# Designing a minibinder against a bacterial PilZ domain-containing protein

This site on a bacterial PilZ domain-containing protein poses a mixed chemical problem. Its helices expose aliphatic and aromatic side chains beside arginines, while the neighboring strands and loops offer polar groups. A binder must cover the hydrophobic surface without burying charges or hydrogen-bonding groups unpartnered.

The structures and outcomes here are all computed, so scoring above another design means better predicted binding, not a measured gain.

Target sequence: MAIPQGRRQYSRTSVKWPVTLLTSQDKTEGETENVSPTGVFISCTVVPLSEGSLRLVIKVPGHQPINVAGKVVWSKVLNPNKGAPSFGVGVQFTKISENDSHFLREVILKRYGKMINRLIA

Starting binder, a helical protein of 84 residues: SEMRKKFLEYLKEVSKVKKSSDAEEILPEAALAARSFGLSKRKTLMLARILGYTYLTVNTNLSDKEKEREVDKGVAKVEEVLDQ

This is the structural model for those sequences.
């Protein structure tokens, strides 16, 4: 079943924020692709992290950085067969403050609220 | 407008549920409300899609592609209800 082109607009609910991924041995820079109160999808151009525990510093423009502990729940190569591939990492938060979780929820609601307003305008 | 307020209320409502079964009840209810306000079937299904994405984005860390698959299932159910 083909999906109409117009639905791509709603699937692009991305939140593009710089993020630093920290393990006991490595520090890697990436960018969020989407966020939730419980986890995040990150893209990066360096060799993918193995599954395991890590800390994230999410750099929110105009806001204090969000520091969270997390666990890699999946990783994959993005855009295979392109020159310089990128890597996707799904992280489930294992420790996040209530204030940071609430902030992420409000960001999500604001974005989808704007989409609803645009739809019925 | 009253329509805008109603749909923002549904947005908040769907973001608070913890179970997919509760979200599945909200989407058809919102769709029927949208039709009662005169929204076209196409816009009504797009509204349901936005609400489905809201639930999954708030409660999961699924990829955009995985969320699209789950939303497709929910929207198909909503369309079934609208066609009764």
């Amino acid at each position: 079943m083909a999906i109409p082109q117009g639905r791509r607009q709603y699937s692009r609910t991305s939140v593009k924020w710089p993020v630093t991924l920290l393990t006991s041995q490595d520090k890697t820079e990436g960018e969020t692709e989407n966020v939730s109160p419980t986890g995040v999808f990150i893209s990066c151009t360096v060799v993918p992290l193995s599954e395991g525990s890590l800390r994230l510093v999410i750099k929110v423009p105009g806001h204090q950085p969000i520091n969270v502990a997390g666990k890699v729940v999946w990783s994959k190569v993005l855009n295979p067969n392109k020159g310089a591939p990128s890597f996707g990492v799904g992280v489930q938060f294992t420790k996040i403050s209530e204030n940071d979780s609430h902030f992420l929820r409000e960001v999500i609601l604001k974005r989808y609220g704007k989409m609803i307003n645009r739809l019925i305008a | 407008s009253e329509m805008r307020k109603k749909f923002l209320e549904y947005l908040k409502e769907v973001s608070k549920v913890k179970k997919s079964s509760d979200a599945e009840e909200i989407l058809p209810e919102a769709a029927l409300a949208a039709r009662s306000f005169g929204l076209s079937k196409r816009k009504t299904l797009m509204l349901a899609r936005i609400l489905g994405y809201t639930y999954l984005t708030v409660n999961t860390n699924l990829s955009d592609k995985e969320k699209e698959r789950e939303v497709d299932k929910g929207v198909a159910k909503v369309e079934e209800v609208l066609d009764q």

Each mutant is made from the best design so far and compared with it. Mutations are always in the binder, and residues of the other chain are marked as the target's.

## 1. T57S+K65E

T57, in helix 3, touches target I108 and Y112 and hydrogen-bonds to the tyrosine. K65, in helix 4, has no lasting contact. The mutant scores above the starting design, and both mutations are carried forward.

S57 retains only the contact with target I108, and E65 stays free. Elsewhere, binder L8 reaches target I116 and binder N61 bonds to target S36. Losing threonine's methyl group may let the binder settle differently, but neither mutation can be credited alone.

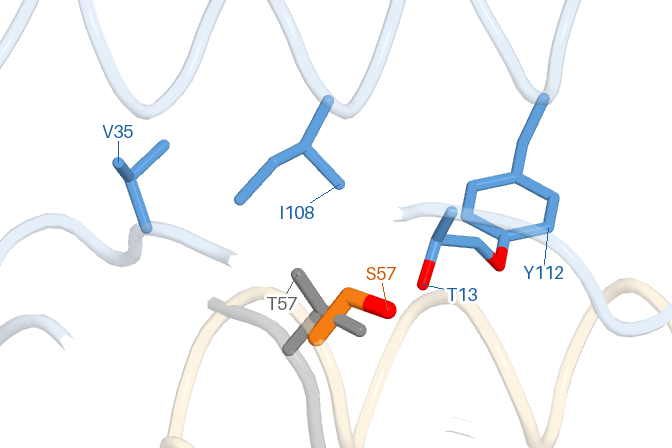
T57S beside target T13, V35, I108 and Y112, with the old side chain gray, the new one orange and target residues blue. Dashes in these pictures mark polar contacts in a single prediction; the text counts only contacts that most of the models share.

## 2. S15K+L62F

S15, in helix 1, lies against target L109 and bonds through its backbone to target R105. Loop residue L62 makes a backbone hydrogen bond to target N34. This pair scores far below the best design so far.

No reliable binding arrangement emerges. Lysine would put a positive charge near target R105, although the bulky phenylalanine could also be responsible.

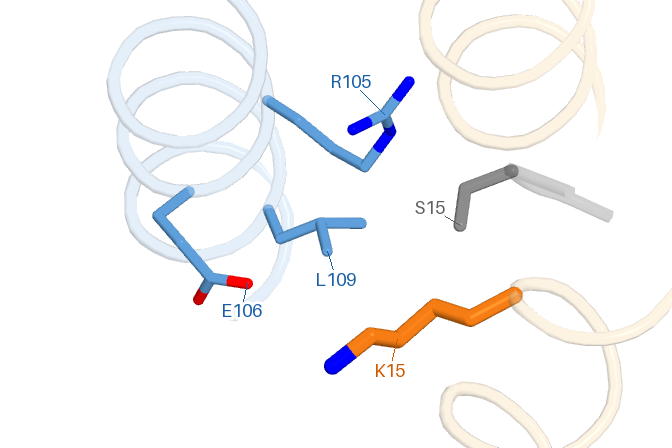
S15K with target R105, E106 and L109.

## 3. L11T+Y53L

L11, in helix 1, rests on target Y112 and I116, while Y53, in helix 3, covers target Y10, S11 and Y112. The score falls below that of the best design so far.

T11 only grazes target L109 and I116, and L53 loses target Y10. Both replacements are smaller, so poorer coverage of the hydrophobic surface is a likely cause.

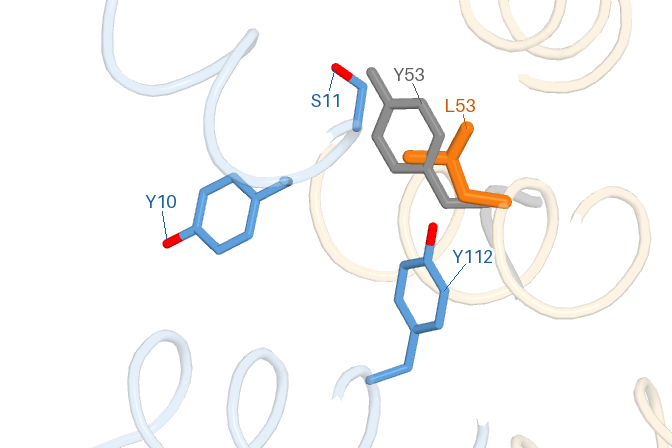
Y53L with target Y10, S11 and Y112.

## 4. R4K+S57P

R4, in helix 1, hydrogen-bonds to target N117 and touches target I120; S57 meets target I108. The mutant lands far below the best design so far.

Its placement on the target is uncertain. Lysine preserves the charge at position 4, whereas proline removes a backbone hydrogen-bond donor from helix 3, making it the likelier culprit.

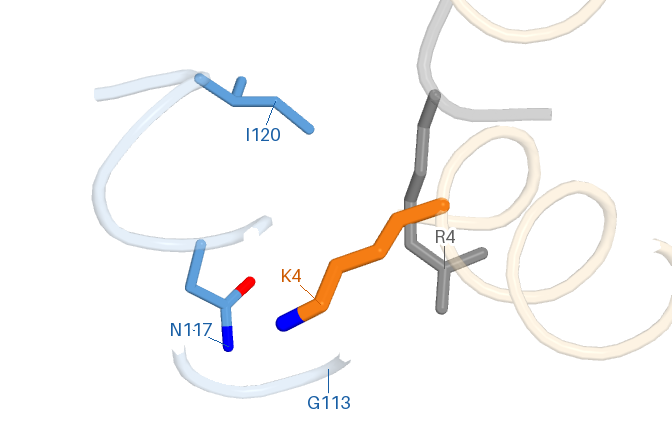
R4K with target G113, N117 and I120.

## 5. M3K+L39M

M3, near the start of helix 1, leans on target I120, which loop residue L39 just brushes. Together the mutations score far below the best design so far.

The model finds no convincing complex. A charged lysine may be a poor cover for isoleucine, though an effect of M39 cannot be excluded.

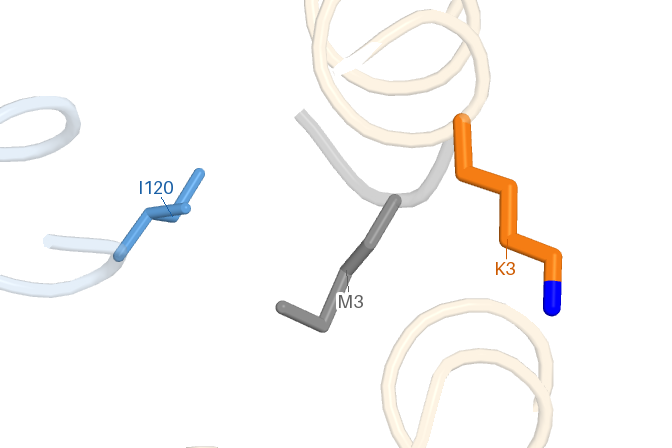
M3K with target I120.

## 6. V58A+D64A

V58, in helix 3, contacts target P37 and I108, and D64, in helix 4, hydrogen-bonds to target T13. The double alanine mutant scores far below the best design so far.

It cannot be placed with confidence. Shortening both side chains presumably sacrifices a hydrophobic contact and a polar anchor at once.

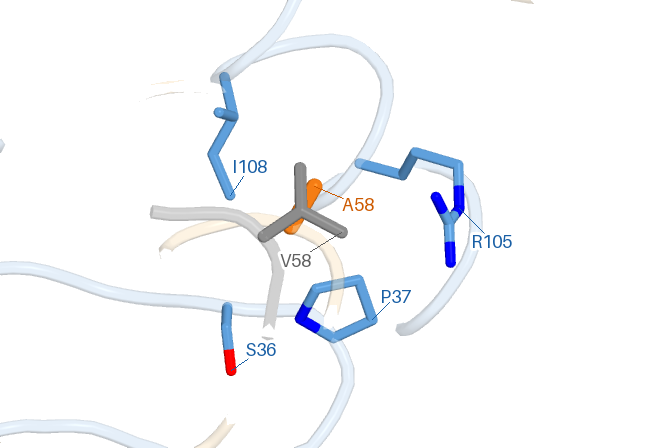
V58A with target S36, P37, R105 and I108.

## 7. L11I+N61F

L11 contacts target Y112 and I116. Loop residue N61 lies against target G39 and V40, bonding to target S36 and the V40 backbone. The result is far below the best design so far.

The binder shifts position, leaving I11 without a stable partner and F61 against target F93. Phenylalanine cannot reproduce asparagine's hydrogen bonds, which may have held the original alignment.

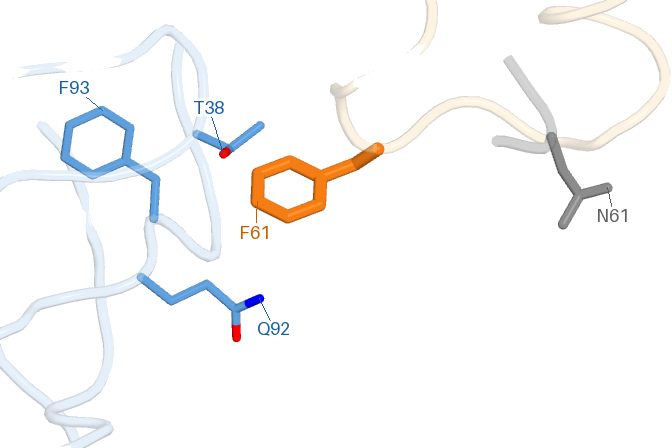
N61F with target T38, Q92 and F93, the old binder overlaid on the new pose.

## 8. E68Q+D72W

E68 and D72, in helix 4, both form salt bridges with target R7. With both replaced, the design scores below the best so far.

The binding orientation changes, and neither new residue keeps a contact. Removing both negative charges probably costs the binder its hold on the arginine.

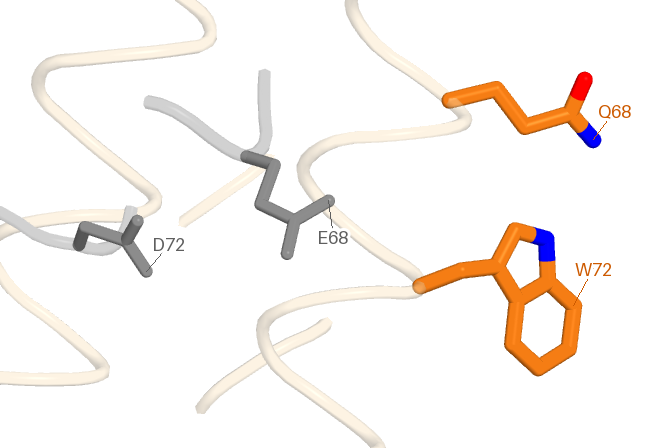
E68Q+D72W, with the old binder overlaid on the new pose and no target residue near enough to draw.

## 9. V58L+L62Q

V58 touches target P37 and I108, and the backbone of L62 bonds to target N34. This mutant scores above the best design so far and takes its place, keeping both mutations.

L58 preserves valine's contacts and also reaches target R105. Q62 retains the backbone bond, and binder N61 gains its own hydrogen bond to target N34. Leucine's extra reach plausibly fills the space better, and glutamine may suit the polar surroundings, but their contributions are not separated.

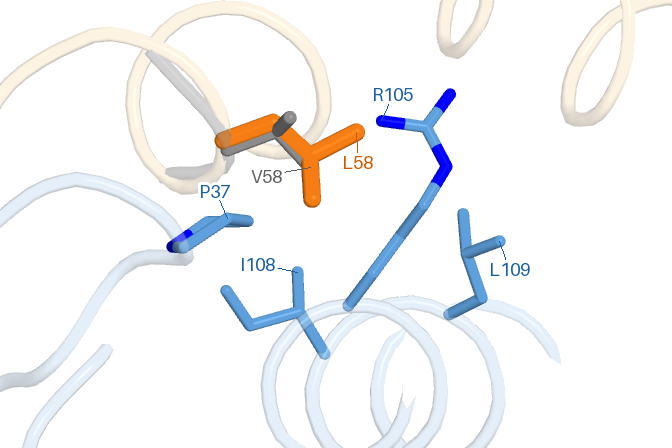
V58L with target P37, R105, I108 and L109.

## 10. N61I+D64N

N61 now bonds to target N34, S36 and the backbone of target G39 and V40, while D64 bonds to target T13. The mutant comes in below the best design so far.

I61 touches target G39, G90 and Q92 and makes a backbone bond to target W74. N64 bonds to target S14, E33 and N34. Farther away, binder M3 loses target I120, and binder K43 loses its bond to the target L119 backbone. The new contacts apparently do not repay the loss of the original network.

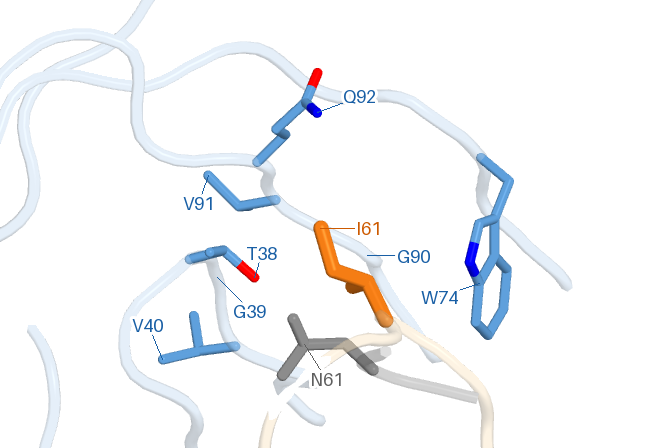
N61I with target G39, V40, W74, G90 and Q92.

## 11. F7H+R49L

F7, in helix 1, rests against target I120. R49, in helix 3, sits near the like charge of target R7. Their replacement scores far below the best design so far.

No dependable complex is predicted. Any relief of charge repulsion may be outweighed by putting polar histidine against isoleucine, or R49 may have a role its contacts do not reveal.

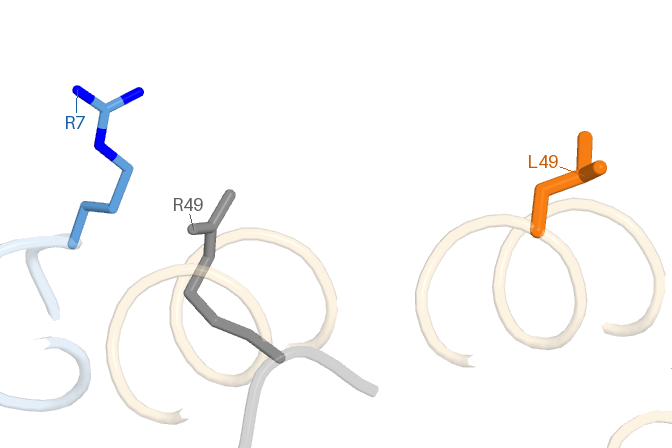
R49L with target R7, the mutant overlaid on the earlier design's pose.

## 12. L11A+L51M

L11 covers target Y112 and I116, and L51, in helix 3, lightly touches the same isoleucine. The score drops far below that of the best design so far.

A11 only skims target L109, M51 has no persistent contact, and binder Y53 and D64 both lose target T13. Alanine is probably too short to fill leucine's place.

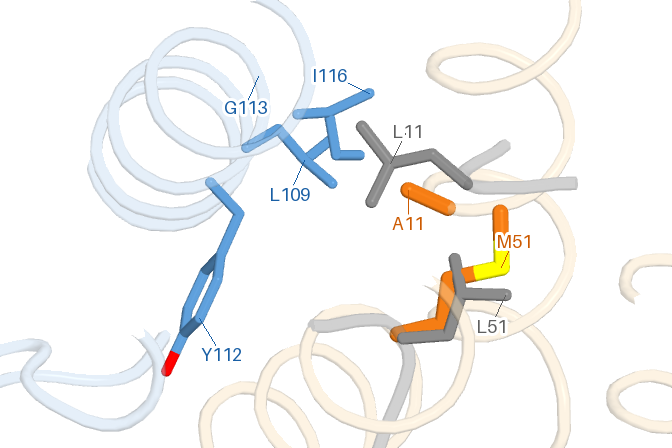
L11A+L51M with target L109, Y112, G113 and I116.

## 13. K16Q+D64T

Binder K16 grazes target R105, and D64 hydrogen-bonds to target T13. This combination scores far below the best design so far.

Q16 grazes the arginine just as lysine does, but T64 makes only faint contacts with target S11, S14, E33 and N34. Binder N61 also loses its bond to target N34. The missing aspartate seems the likelier cause, since its bond to target T13 goes unreplaced.

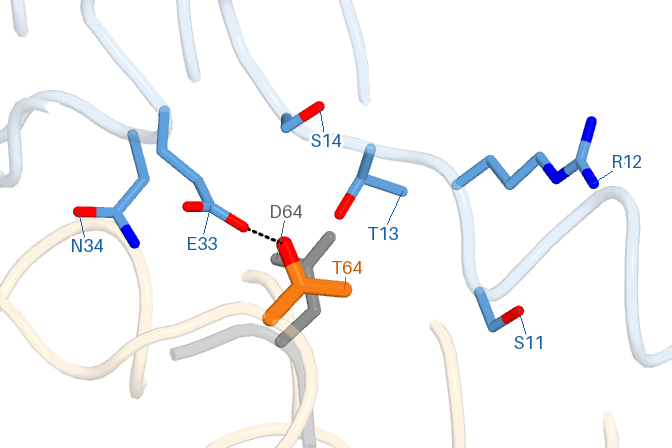
D64T with target S11, R12, T13, S14, E33 and N34.

## 14. S15A+L58I

S15 now bonds to target R105 through both side chain and backbone, and L58 contacts target P37, R105 and I108. The mutant ends up far below the best design so far.

The binder sits differently, with neither new residue engaged. Alanine lacks serine's hydroxyl, and isoleucine branches closer to the backbone than leucine, so either could disturb the fit around target R105.

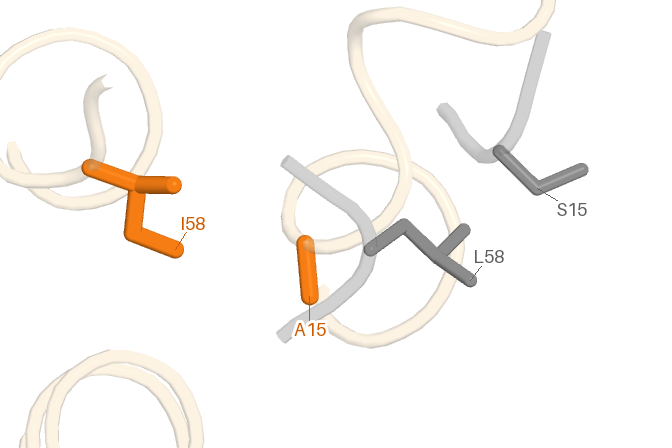
S15A+L58I, with the old binder overlaid on the new pose and no target residue within drawing range.

## 15. L11H+Y53W

L11 meets target Y112 and I116, while Y53 spans target Y10, S11, T13 and Y112. The two new rings leave the design scoring below the best so far.

H11 keeps leucine's partners and adds target L109. W53 gains target R12 but loses target Y10 and T13, and binder M3 and L8 lose their hydrophobic contacts. Histidine may be too polar for its surroundings, and tryptophan may be too broad for tyrosine's place.

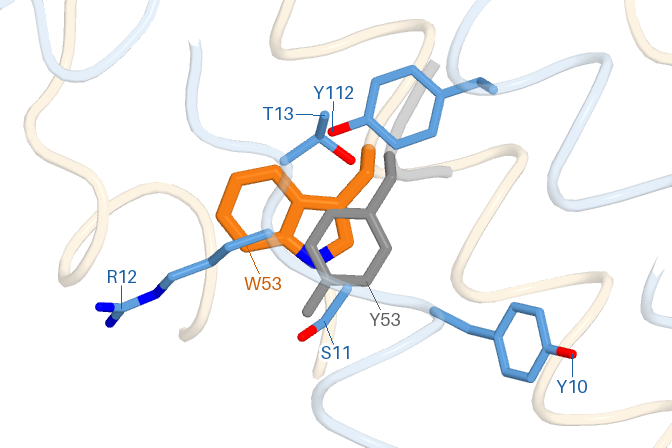
Y53W with target Y10, S11, R12, T13 and Y112.

## 16. R42F+L47V

In helix 3, R42 brushes target Q5, and L47 lies on target I116 and L119. This mutant scores far below the best design so far.

The binder is repositioned, and neither replacement holds a contact. Valine's shorter reach and weaker preference for helices could explain this, as could exposing a phenylalanine at the interface edge.

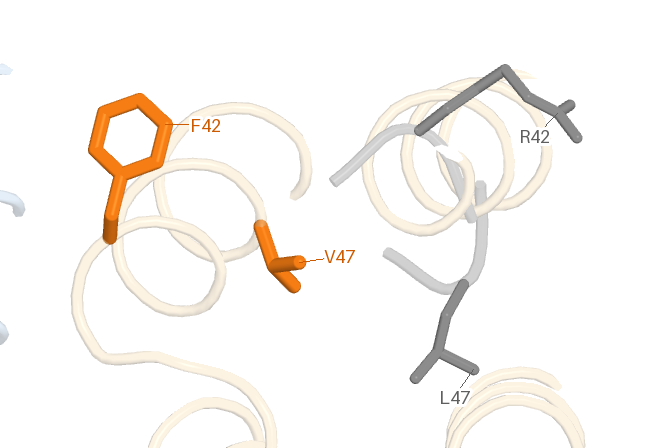
R42F+L47V, with the old binder overlaid on the new pose and no target residue close enough to show.

## 17. R4M+R49E

R4 touches target I120, and R49 lies close to target R7. The pair scores far below the best design so far.

In an altered orientation, M4 is disengaged and E49 grazes target L109. The salt bridge to target R7 that charge reversal might allow does not appear, and the contacts do not explain why the binder moves.

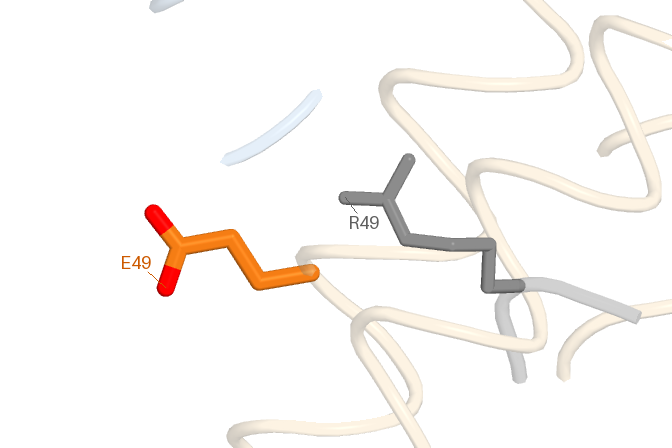
R4M+R49E shown at position 49, with the old binder overlaid on the new pose and no target residue near enough to draw.

## 18. L58V+D64A

L58 contacts target P37, R105 and I108, and D64 bonds to target T13. The outcome is far below the best design so far.

No trustworthy arrangement is found. Because earlier designs accommodate valine at position 58, suspicion falls mainly on D64A, which also appears in mutant 6.

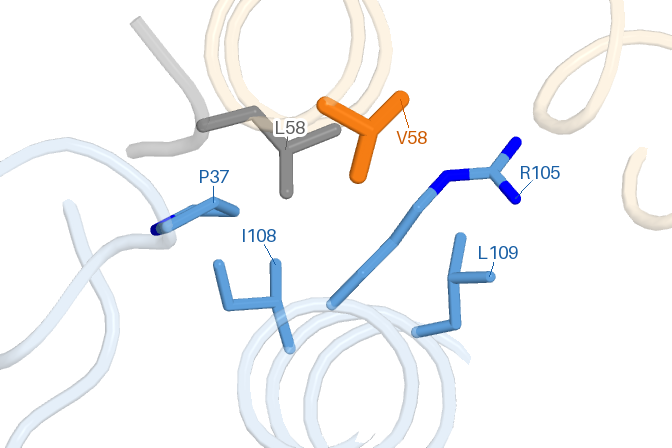
L58V with target P37, R105, I108 and L109.

## 19. I50L+L58F

I50, in helix 3, is surrounded by target Y10, Y112, M115, I116 and L119, while L58 sits against target P37, R105 and I108. The mutant scores far below the best design so far.

The model cannot settle on a complex. Both replacements remain hydrophobic, which suggests a problem of shape: different branching at position 50, excess bulk at 58, or both.

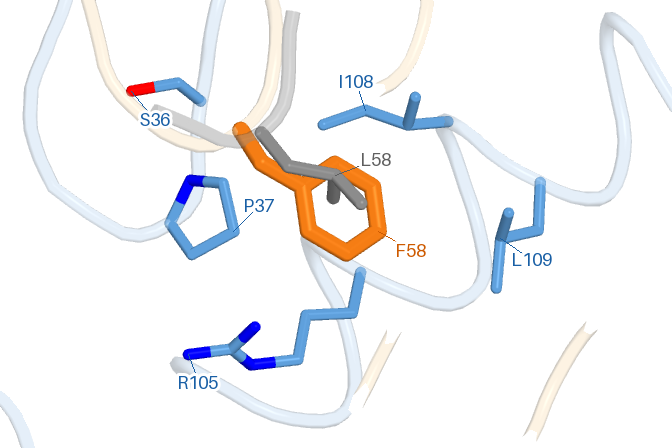
L58F with target S36, P37, R105, I108 and L109.

## What this target wants from a binder

The best design overall is mutant 9, carrying T57S+V58L+L62Q+K65E. It scores far above the starting design, and its interface is predicted with confidence.

Final sequence: SEMRKKFLEYLKEVSKVKKSSDAEEILPEAALAARSFGLSKRKTLMLARILGYTYLSLNTNQSDEEKEREVDKGVAKVEEVLDQ

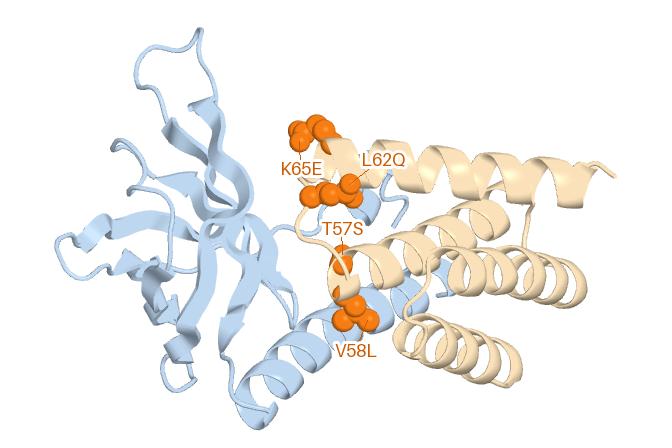
The whole final complex, with the target pale blue, the binder pale orange and side chains that differ from the start as orange spheres.

Since every mutant pairs two mutations, preferences at single positions remain inferences. The predictions favor close hydrophobic coverage of the target's helical surface. Binder M3 and F7 cover target I120, L8 and L11 cover target I116, and M46, L47 and I50 extend the patch to target Y10, M115 and L119. Binder Y53 spans target Y10 and Y112. Nearby, the favored combination is a small serine at 57, bonded to target Y112 in the final model, and a leucine at 58 reaching target P37, R105 and I108.

Around this patch, the predictions favor specific polar partners. Binder S15 bonds to target R105, N61 to target N34, S36 and the G39 and V40 backbone, and D64 to target T13. The acidic E68 and D72 pair with target R7.

They disfavor shrinking or adding polarity to the hydrophobic contacts, placing proline in helix 3, and removing the polar anchors. Even exchanges between similar hydrophobic residues call for caution, and neither mutant that removes the apparent repulsion between binder R49 and target R7 improves predicted binding.